# Side-chain choices in an antibody against a DUF4099 protein

The starting design is an antibody Fv whose light chain sits mainly against a helical surface of a bacterial DUF4099 domain-containing protein, while its heavy chain covers a neighbouring acidic loop. Every structure and binding effect described here is computed, not measured.

Target sequence: MNQNDNRIFRKEDLDWKELETIGIHKEELEKSGDMELLLQGEETETVPLKIRTSALRLTMDATLRITVGTDGKPVMEINGISPEAESEAGG

Starting design: VH: QVQLVQSGAEVKKPGASVKVSCKASGYTFTEYFMHWVRQAPGQGLEWMGRIDPNSGNAKYAPRLQDRVTMTRDTSTSTVYMELSSLRSEDTAVYYCARSHKPNIVYWGQGTTVTVSS VL: DVVMTQSPLSLPVTLGQPASISCKSSQSLVSSGGYNLLNWFQQRPGQSPRRLIYWASTRDSGVPDRFSGSGSGTDFTLKISRVEAEDVGVYYCMQLLLAIATFGQGTRLEIK

Computed backbone of the complex, before any changes:
């Protein structure tokens, strides 16, 4: 039997129109296989986020994970890559 | 250009442990999962597990999870795979391989581990 | 656990003739978005594996068009329309669903 089918979230649990505005694209996550990780509550590999508004162009690298927010509802957690701050801490 | 350079060949006795290293260069080390795959002589490829170099979190093949540990050192851009309680059937070439979504594309040169009495 | 089963395991082929390799998975490899997350690798003698096909049917960059992949769900096929001498090696299907990978047993292609 399939012992690894541990999905705990559904795609409809998240507001994809809102996520699209910050560069998180449902179809790209489905193409990469990252969506399957997300739906099990697992953290993705690095996902490039490309945010474009009339006032801002931003490209950043981040990992994603679906977690349960303080109101008990699923949210997308975005963890940015911060190598400079981490490299200075040990000095 | 992406390079994965692995440590040299090892000869071990049954019951011992082996720790293989994989030094990455040519990319931002913490941004991509690193996988370990082994191949016994004349046999197919067996996935052993993978590590997220950013967090250090690893996931292992169920057959091996009691004996394998994967770690990394971000200061040297190096991942490690340690396999304990070695048996003769662990004789294989061990590969590290970096993800390239949605797949695995960049492979190290392989490390031969021989387990014999 | 996903089990990947290839057939045949040994495939002798005359140069210039077609070759066909089957891969069957114990579970559907269709993602929630409808993509078949099935990959094909080639391993030439003495070399590390090389990706050929992803999403079941998309050729990787630099892969000759004589290689094609097809199938969906649980049943997948890799075809070589005309086998060349450089195609000798072992071919693996692989899935990476849920960040846990499994490979088929491999199909050894040889020129007879």
């Amino acid at each position: 039997m399939n012992q690894n089918d541990n999905r705990i979230f559904r795609k409809e649990d998240l507001d994809w129109k809102e996520l699209e505005t910050i560069g998180i694209h449902k179809e790209e996550l489905e193409k990469s296989g990252d969506m399957e990780l997300l739906l099990q509550g697992e953290e993705t590999e690095t996902v490039p986020l490309k945010i474009r508004t009339s006032a801002l162009r931003l490209t950043m690298d981040a990992t994603l994970r679906i977690t349960v927010g303080t109101d008990g509802k699923p949210v997308m957690e975005i963890n940015g890559i911060s190598p400079e701050a981490e490299s200075e801490a040990g000095g | 250009q992406v390079q994965l350079v692995q440590s040299g060949a090892e000869v071990k006795k049954p019951g011992a442990s082996v720790k293989v290293s994989c030094k990455a260069s040519g990319y931002t080390f913490t941004e991509y999962f690193m996988h370990w795959v082994r191949q016994a002589p004349g046999q197919g490829l067996e996935w052993m597990g993978r590590i997220d170099p950013n967090s250090g979190n690893a996931k292992y093949a169920p057959r091996l999870q009691d004996r394998v540990t994967m770690t990394r050192d971000t200061s040297t851009s190096t991942v490690y795979m340690e396999l304990s309680s070695l048996r003769s059937e662990d004789t294989a070439v061990y590969y590290c391989a970096r993800s390239h979504k949605p797949n695995i594309v960049y492979w190290g040169q392989g490390t031969t581990v021989t387990v014999s009495s | 656990d996903v089990v990947m089963t290839q057939s045949p395991l040994s495939l002798p082929v005359t140069l210039g003739q077609p070759a066909s390799i089957s891969c069957k998975s114990s579970q559907s490899l269709v993602s929630s978005g409808g993509y078949n997350l099935l990959n094909w690798f080639q391993q030439r003698p003495g070399q590390s594996p090389r990706r050929l096909i992803y999403w079941a049917s998309t050729r990787d960059s630099g892969v000759p068009d004589r290689f094609s992949g097809s199938g969906s769900g649980t049943d997948f096929t890799l075809k070589i329309s005309r086998v060349e001498a450089e195609d000798v090696g072992v071919y693996y299907c692989m899935q990476l669903l849920l960040a846990i990978a499994t490979f088929g047993q491999g199909t050894r292609l040889e020129i007879k």

Residues are numbered sequentially along each chain. Heavy-chain Glu31, Phe33 and Ser99 hydrogen-bond to the target loop at Glu45 and Thr46, while heavy-chain Lys59 and Lys101 form salt bridges with target Glu42 and Asp34, respectively. Light-chain Ser32, Leu97 and Leu98 gather around target Glu36, and light-chain Tyr35 and Trp55 lie against target Lys31.

Each variant is compared with the parent sequence, meaning the best design so far.

## The loops facing the helical surface

What happens when heavy-chain K101V + light-chain L97K alters CDR-H3 and CDR-L3? The pair is predicted to impair binding, and the parent sequence stays. Heavy-chain Lys101 pairs with target Asp34 and hydrogen-bonds to the backbone of target Thr46, neither of which a valine side chain can do. Light-chain Leu97 rests against target Glu36, where lysine might seem attractive. The variant cannot be placed reliably on the target, so the missing salt bridge is only a plausible cause.

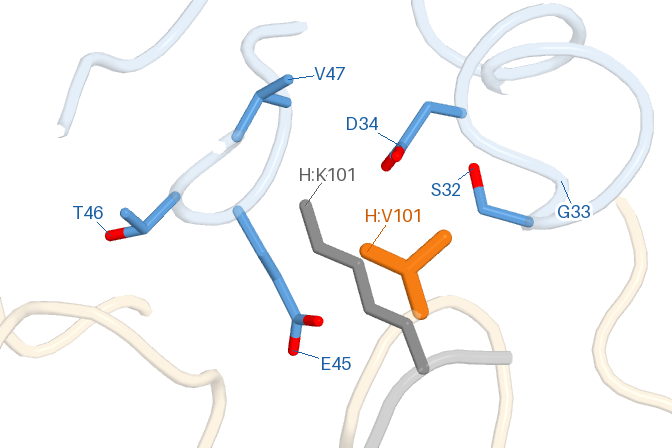
Heavy-chain K101V is laid onto the earlier pose, with the old side chain gray, the new one orange, and target residues including Asp34 and Thr46 blue. The close-ups each come from a single predicted structure, whose polar contacts are dashed; some don't hold up in repeat predictions, and the text doesn't count them.

How does light-chain S32W in CDR-L1 fare? Its predicted effect is negative, so serine stays. This serine makes backbone hydrogen bonds with target Lys11 and Glu36, and its hydroxyl also bonds to Glu36. Tryptophan lacks the hydroxyl and may be too large for the site, although there is no dependable model of the variant complex to show this.

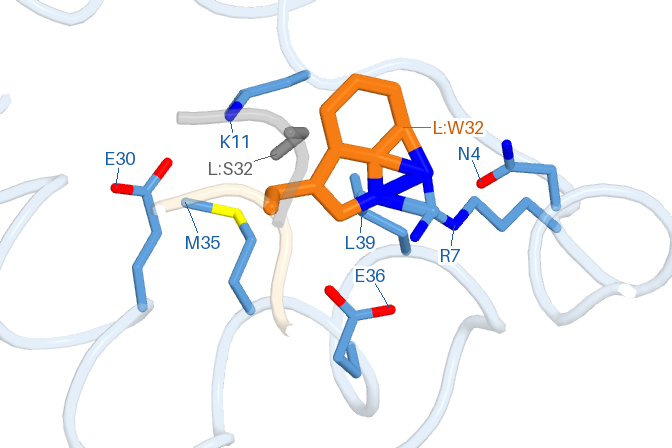
Light-chain S32W is shown among target Arg7, Lys11 and Glu36.

What does light-chain G33K + L98Y do in CDR-L1 and CDR-L3? It is predicted to impair binding and is set aside. Light-chain Gly33 only grazes target Lys11 and Glu30, whereas light-chain Leu98 nestles against target Asn4, Glu36 and Gln40. Both replacements add bulk, and the new lysine could repel target Lys11. With the variant's placement uncertain, neither change can be singled out.

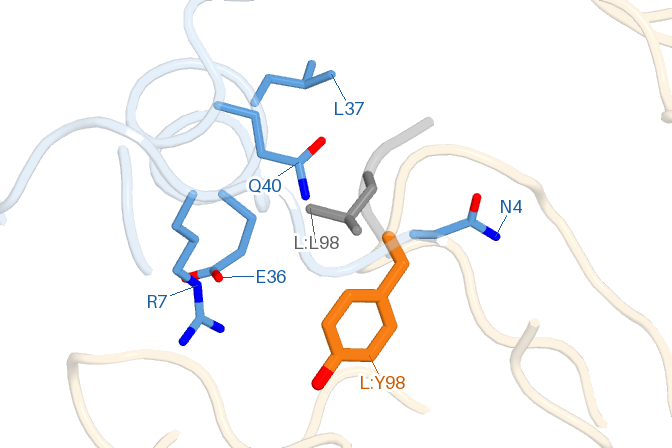
Light-chain L98Y is laid onto the earlier pose beside target Asn4, Glu36 and Gln40.

## The heavy-chain side of the interface

What follows from heavy-chain Y32H in CDR-H1? The change is predicted to improve binding and enters the parent sequence. Both rings make only marginal contact with target Glu45, so the local contacts do not explain the gain. Elsewhere, heavy-chain Tyr27 and Ser77 pick up contacts with target Ala89, while light-chain Tyr35 loses target Glu27.

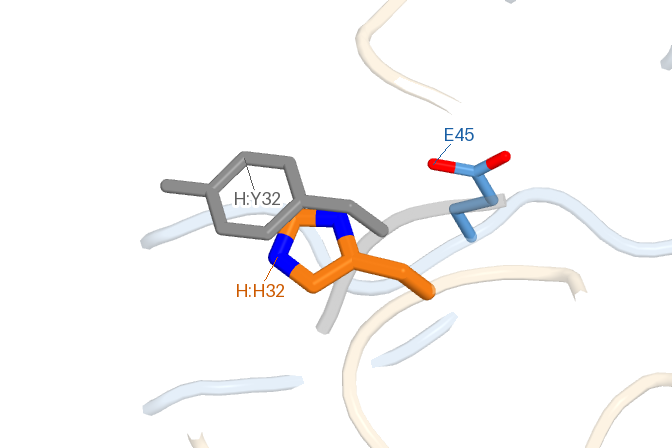
Heavy-chain Y32H is shown next to target Glu45.

How does heavy-chain K101H in CDR-H3 compare? The predicted effect is about neutral, and lysine is retained. The salt bridge to target Asp34 disappears, but the antibody shifts so that histidine lies against target Gly33 and Leu37 and makes a backbone hydrogen bond with target Glu45. Heavy-chain His32 also gains a bond to that glutamate. These new contacts may offset the lost charge pair.

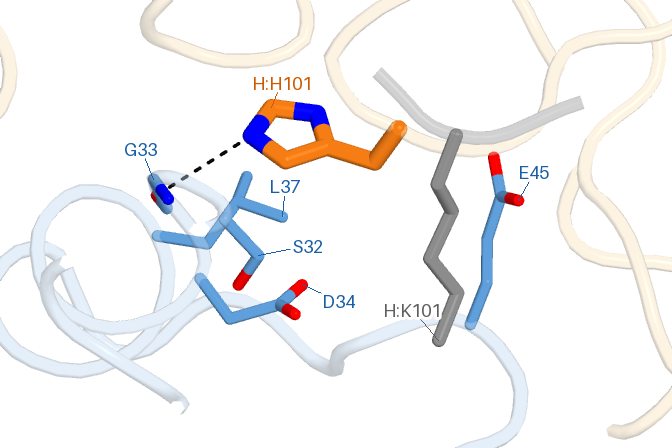
Heavy-chain K101H is shown near target Gly33, Asp34, Leu37 and Glu45, with the old binder laid onto the new pose.

What is the effect of heavy-chain E31S + R50H, in CDR-H1 and CDR-H2? Predicted binding is essentially unchanged, so the pair is not kept. Serine preserves the backbone hydrogen bond with target Thr46 and removes a negative charge near target Asp61 and Glu86. Histidine, however, gives up arginine's salt bridge to target Glu42. A benefit and a cost may cancel, though the antibody also shifts position.

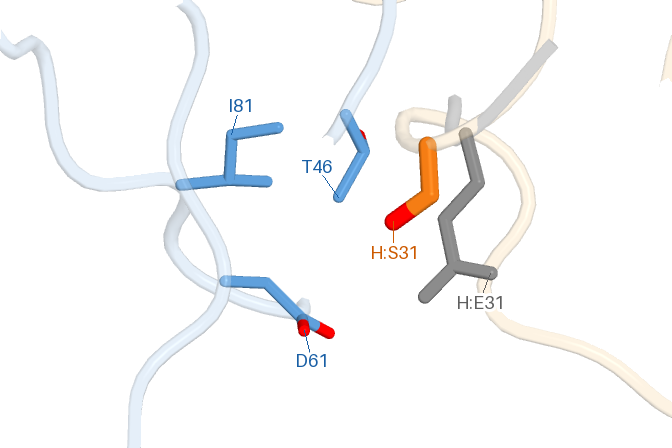
Heavy-chain E31S is shown with target Thr46, Asp61 and Ile81.

## CDR-L1 and the heavy-chain loops

Where does heavy-chain N54W + light-chain S32Y leave the design? The predicted effect is strongly negative, and the parent sequence stands. Heavy-chain Asn54 in CDR-H2 touches target Ile81, and light-chain Ser32 bonds to target Lys11 and Glu36. Large rings could crowd either site, and no reliable bound arrangement emerges. The result for light-chain S32W makes the serine's loss a likely contributor.

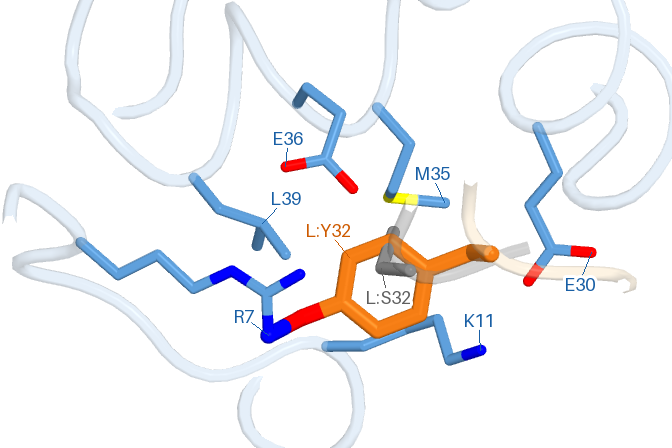
Light-chain S32Y is shown near target Lys11, Met35 and Glu36.

And if the combination is heavy-chain F33H + light-chain S32Y? This is predicted to impair binding severely and is also dropped. Heavy-chain Phe33 in CDR-H1 lies across target Thr44 and Glu45, where histidine would offer a smaller, more polar surface. The variant's geometry is unresolved, but every aromatic replacement of light-chain Ser32 has accompanied a loss, suggesting that the site suits a small residue.

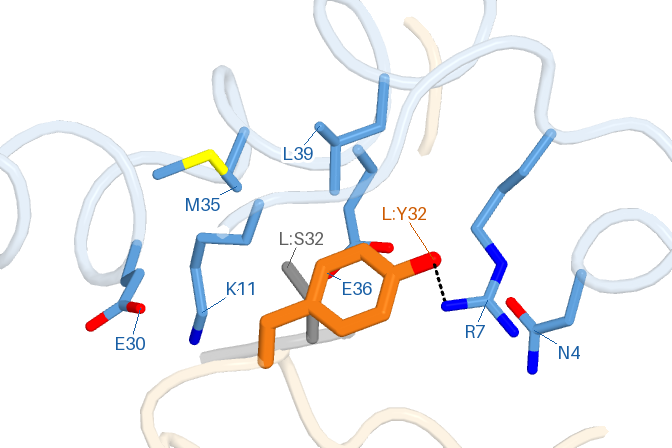
Light-chain S32Y is shown with target Asn4, Lys11, Glu36 and Leu39.

What comes of heavy-chain F29L + light-chain A99S? The predicted effect is roughly neutral, and neither change is carried forward. In CDR-H1, leucine loses the phenylalanine's contact with target Ala89, while in CDR-L3 serine, like alanine, only brushes target Leu37. The antibody shifts and light-chain Tyr35 regains target Glu27, which suggests that the Ala89 contacts can be traded for others.

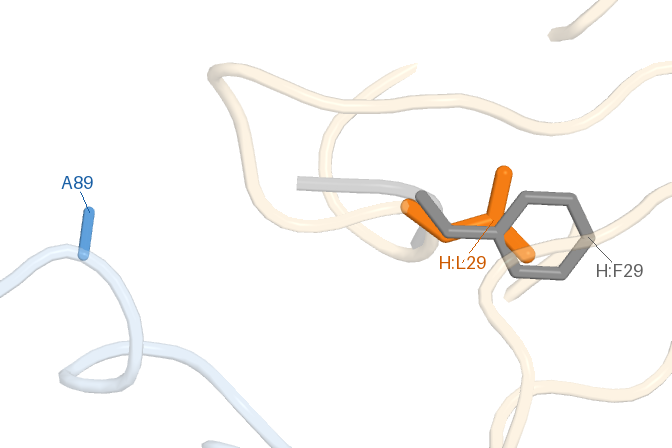
Heavy-chain F29L is shown beside target Ala89.

How does the design respond to heavy-chain K101R? The change is predicted to impair binding, so lysine remains. Lysine fits against target Ser32, Asp34 and Glu45 and reaches the backbone of target Thr46. Arginine keeps the charge, but its broader tip may not fit CDR-H3 as it sits in this parent sequence. The modelled complex is too uncertain to confirm that.

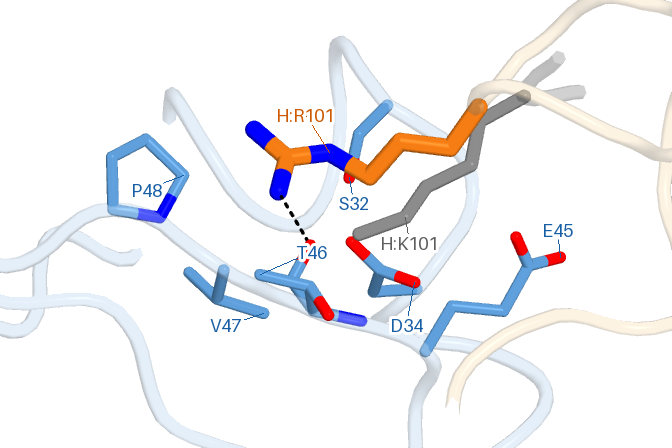
Heavy-chain K101R is shown among target Ser32, Asp34, Glu45 and Thr46.

What does heavy-chain F33Y do in CDR-H1? Its predicted effect is negative, and phenylalanine is kept. The only addition is a hydroxyl on the ring that covers target Thr44 and Glu45. That group might crowd the loop or be buried without a partner, but the variant gives no trustworthy structure to distinguish these possibilities.

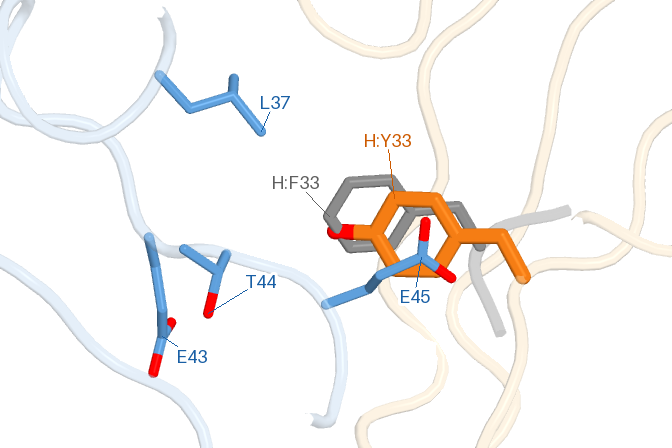
Heavy-chain F33Y is shown against target Glu43, Thr44 and Glu45.

What about light-chain S31R in CDR-L1? It is predicted to impair binding greatly and is discarded. The serine sits against target Glu36, so a positive charge might look complementary. Yet the arginine variant has no convincing placement, and a reasonable inference is that there is too little room for so long a side chain.

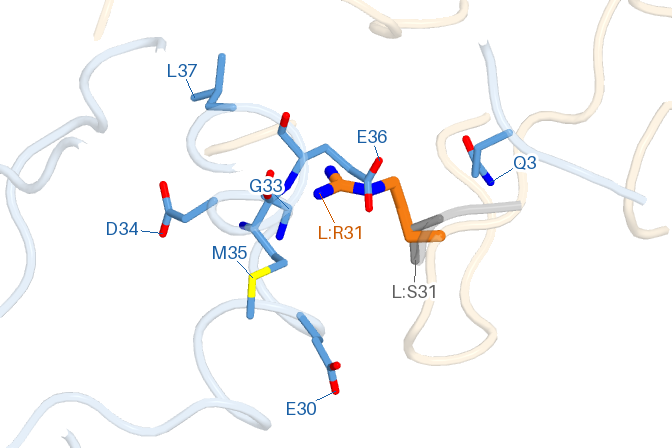
Light-chain S31R is laid onto the earlier pose near target Glu30, Asp34 and Glu36.

## Both chains around the acidic residues

How does heavy-chain E31S + P102V perform? The predicted effect is positive, and both changes join the parent sequence. In CDR-H1, serine removes the like charge near target Asp61 and Glu86 and adds a hydrogen bond to target Thr46. In CDR-H3, proline scarcely reached target Ser32, whereas valine settles against target Gly33.

Heavy-chain His32 and Lys101 also gain hydrogen bonds to target Glu45, as light-chain Leu97 does to target Gln40. Unlike the neutral E31S + R50H variant, this one retains heavy-chain Arg50. Charge relief and a better-seated CDR-H3 may both help, but neither change is tested alone.

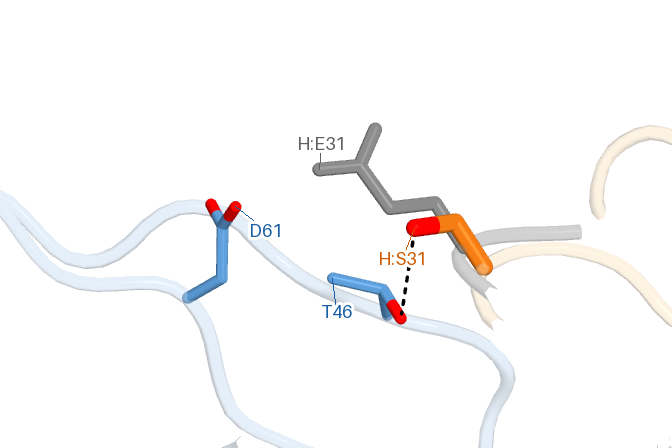
Heavy-chain E31S is shown beside target Thr46 and Asp61.

What results from heavy-chain Y27S + light-chain L97S? The pair is predicted to impair binding and is not adopted. Heavy-chain Tyr27 in CDR-H1 has no consistent target contact at this point, and serine there only skims target Glu86 and Glu88. In CDR-L3, replacing Leu97 loses both its contact with target Glu36 and its backbone bond to target Gln40 as the antibody shifts. The light-chain loss seems the likelier cause, though it is not isolated.

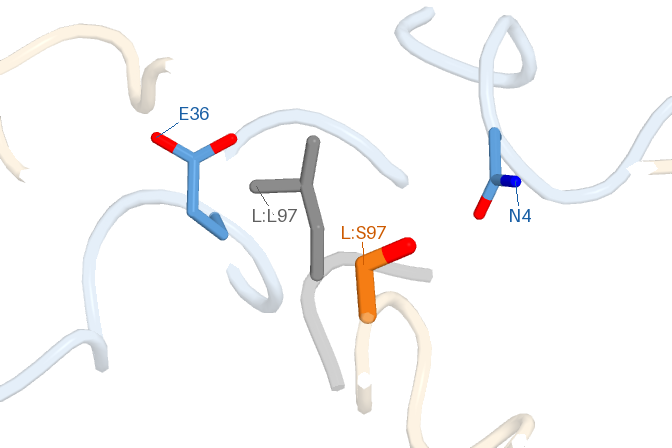
Light-chain L97S is shown with target Asn4 and Glu36.

What is the outcome of light-chain S31T? It is predicted to improve binding and becomes part of the parent sequence. Threonine rests against target Glu36 just as serine did. Elsewhere, heavy-chain Val102 gains target Leu37, light-chain Trp55 trades target Lys31 for Gly33, and heavy-chain Ser31 loses its side-chain bond to target Thr46. An extra methyl group may adjust the fit at a site that apparently cannot hold arginine.

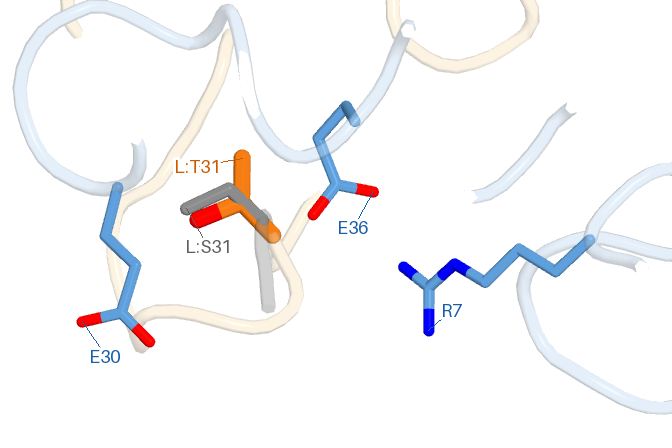
Light-chain S31T is shown near target Arg7, Glu30 and Glu36.

What happens with heavy-chain K101R + light-chain A99T? The predicted effect is positive, and both changes are kept. Arginine preserves lysine's salt bridge to target Asp34 and backbone bond to target Glu45, adding a hydrogen bond to target Ser32 and contact with target Val47. In CDR-L3, threonine touches target Leu37 and Gln40 as lightly as alanine did, and also grazes target Glu42.

Because K101R alone was unfavorable earlier, its value appears to depend on context. Neighbouring heavy-chain Val102 may position it differently, or the threonine may contribute more than its slight contacts suggest.

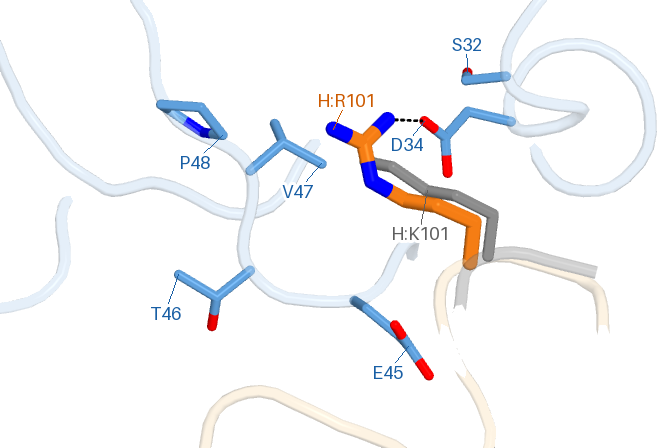
Heavy-chain K101R is shown with target Ser32, Asp34, Glu45 and Val47.

## The interface as a whole

The best design carries heavy-chain E31S + Y32H + K101R + P102V and light-chain S31T + A99T. It is predicted to bind far better than the starting design, and its interface is modelled with confidence.

Final design: VH: QVQLVQSGAEVKKPGASVKVSCKASGYTFTSHFMHWVRQAPGQGLEWMGRIDPNSGNAKYAPRLQDRVTMTRDTSTSTVYMELSSLRSEDTAVYYCARSHRVNIVYWGQGTTVTVSS VL: DVVMTQSPLSLPVTLGQPASISCKSSQSLVTSGGYNLLNWFQQRPGQSPRRLIYWASTRDSGVPDRFSGSGSGTDFTLKISRVEAEDVGVYYCMQLLLTIATFGQGTRLEIK

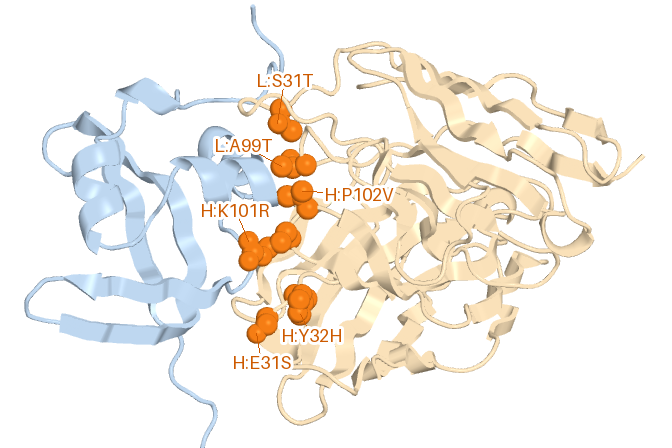
The whole final complex is shown with the target pale blue, the binder pale orange, and side chains that differ from the start as orange spheres.

The predictions favor a heavy chain that meets the target's acidic residues with well-placed positive charges and hydrogen bonds. Heavy-chain Arg50 and Lys59 pair with target Glu42, while heavy-chain His32, Phe33 and Ser99 surround target Glu45. Heavy-chain position 101 reaches target Asp34 with lysine or, in the final context, arginine, although histidine is tolerated in a shifted arrangement. Uncharged Ser31 and hydrophobic Val102 on that chain are favored as a pair.

On the light chain, the predictions favor small hydroxyl-bearing residues against target Glu36, namely Thr31 and Ser32, with leucines retained at positions 97 and 98. They disfavor arginine at light-chain 31, aromatic rings at light-chain 32 and tyrosine at heavy-chain 33. Even on this acidic surface, positive charge appears useful only where the side chain carrying it fits.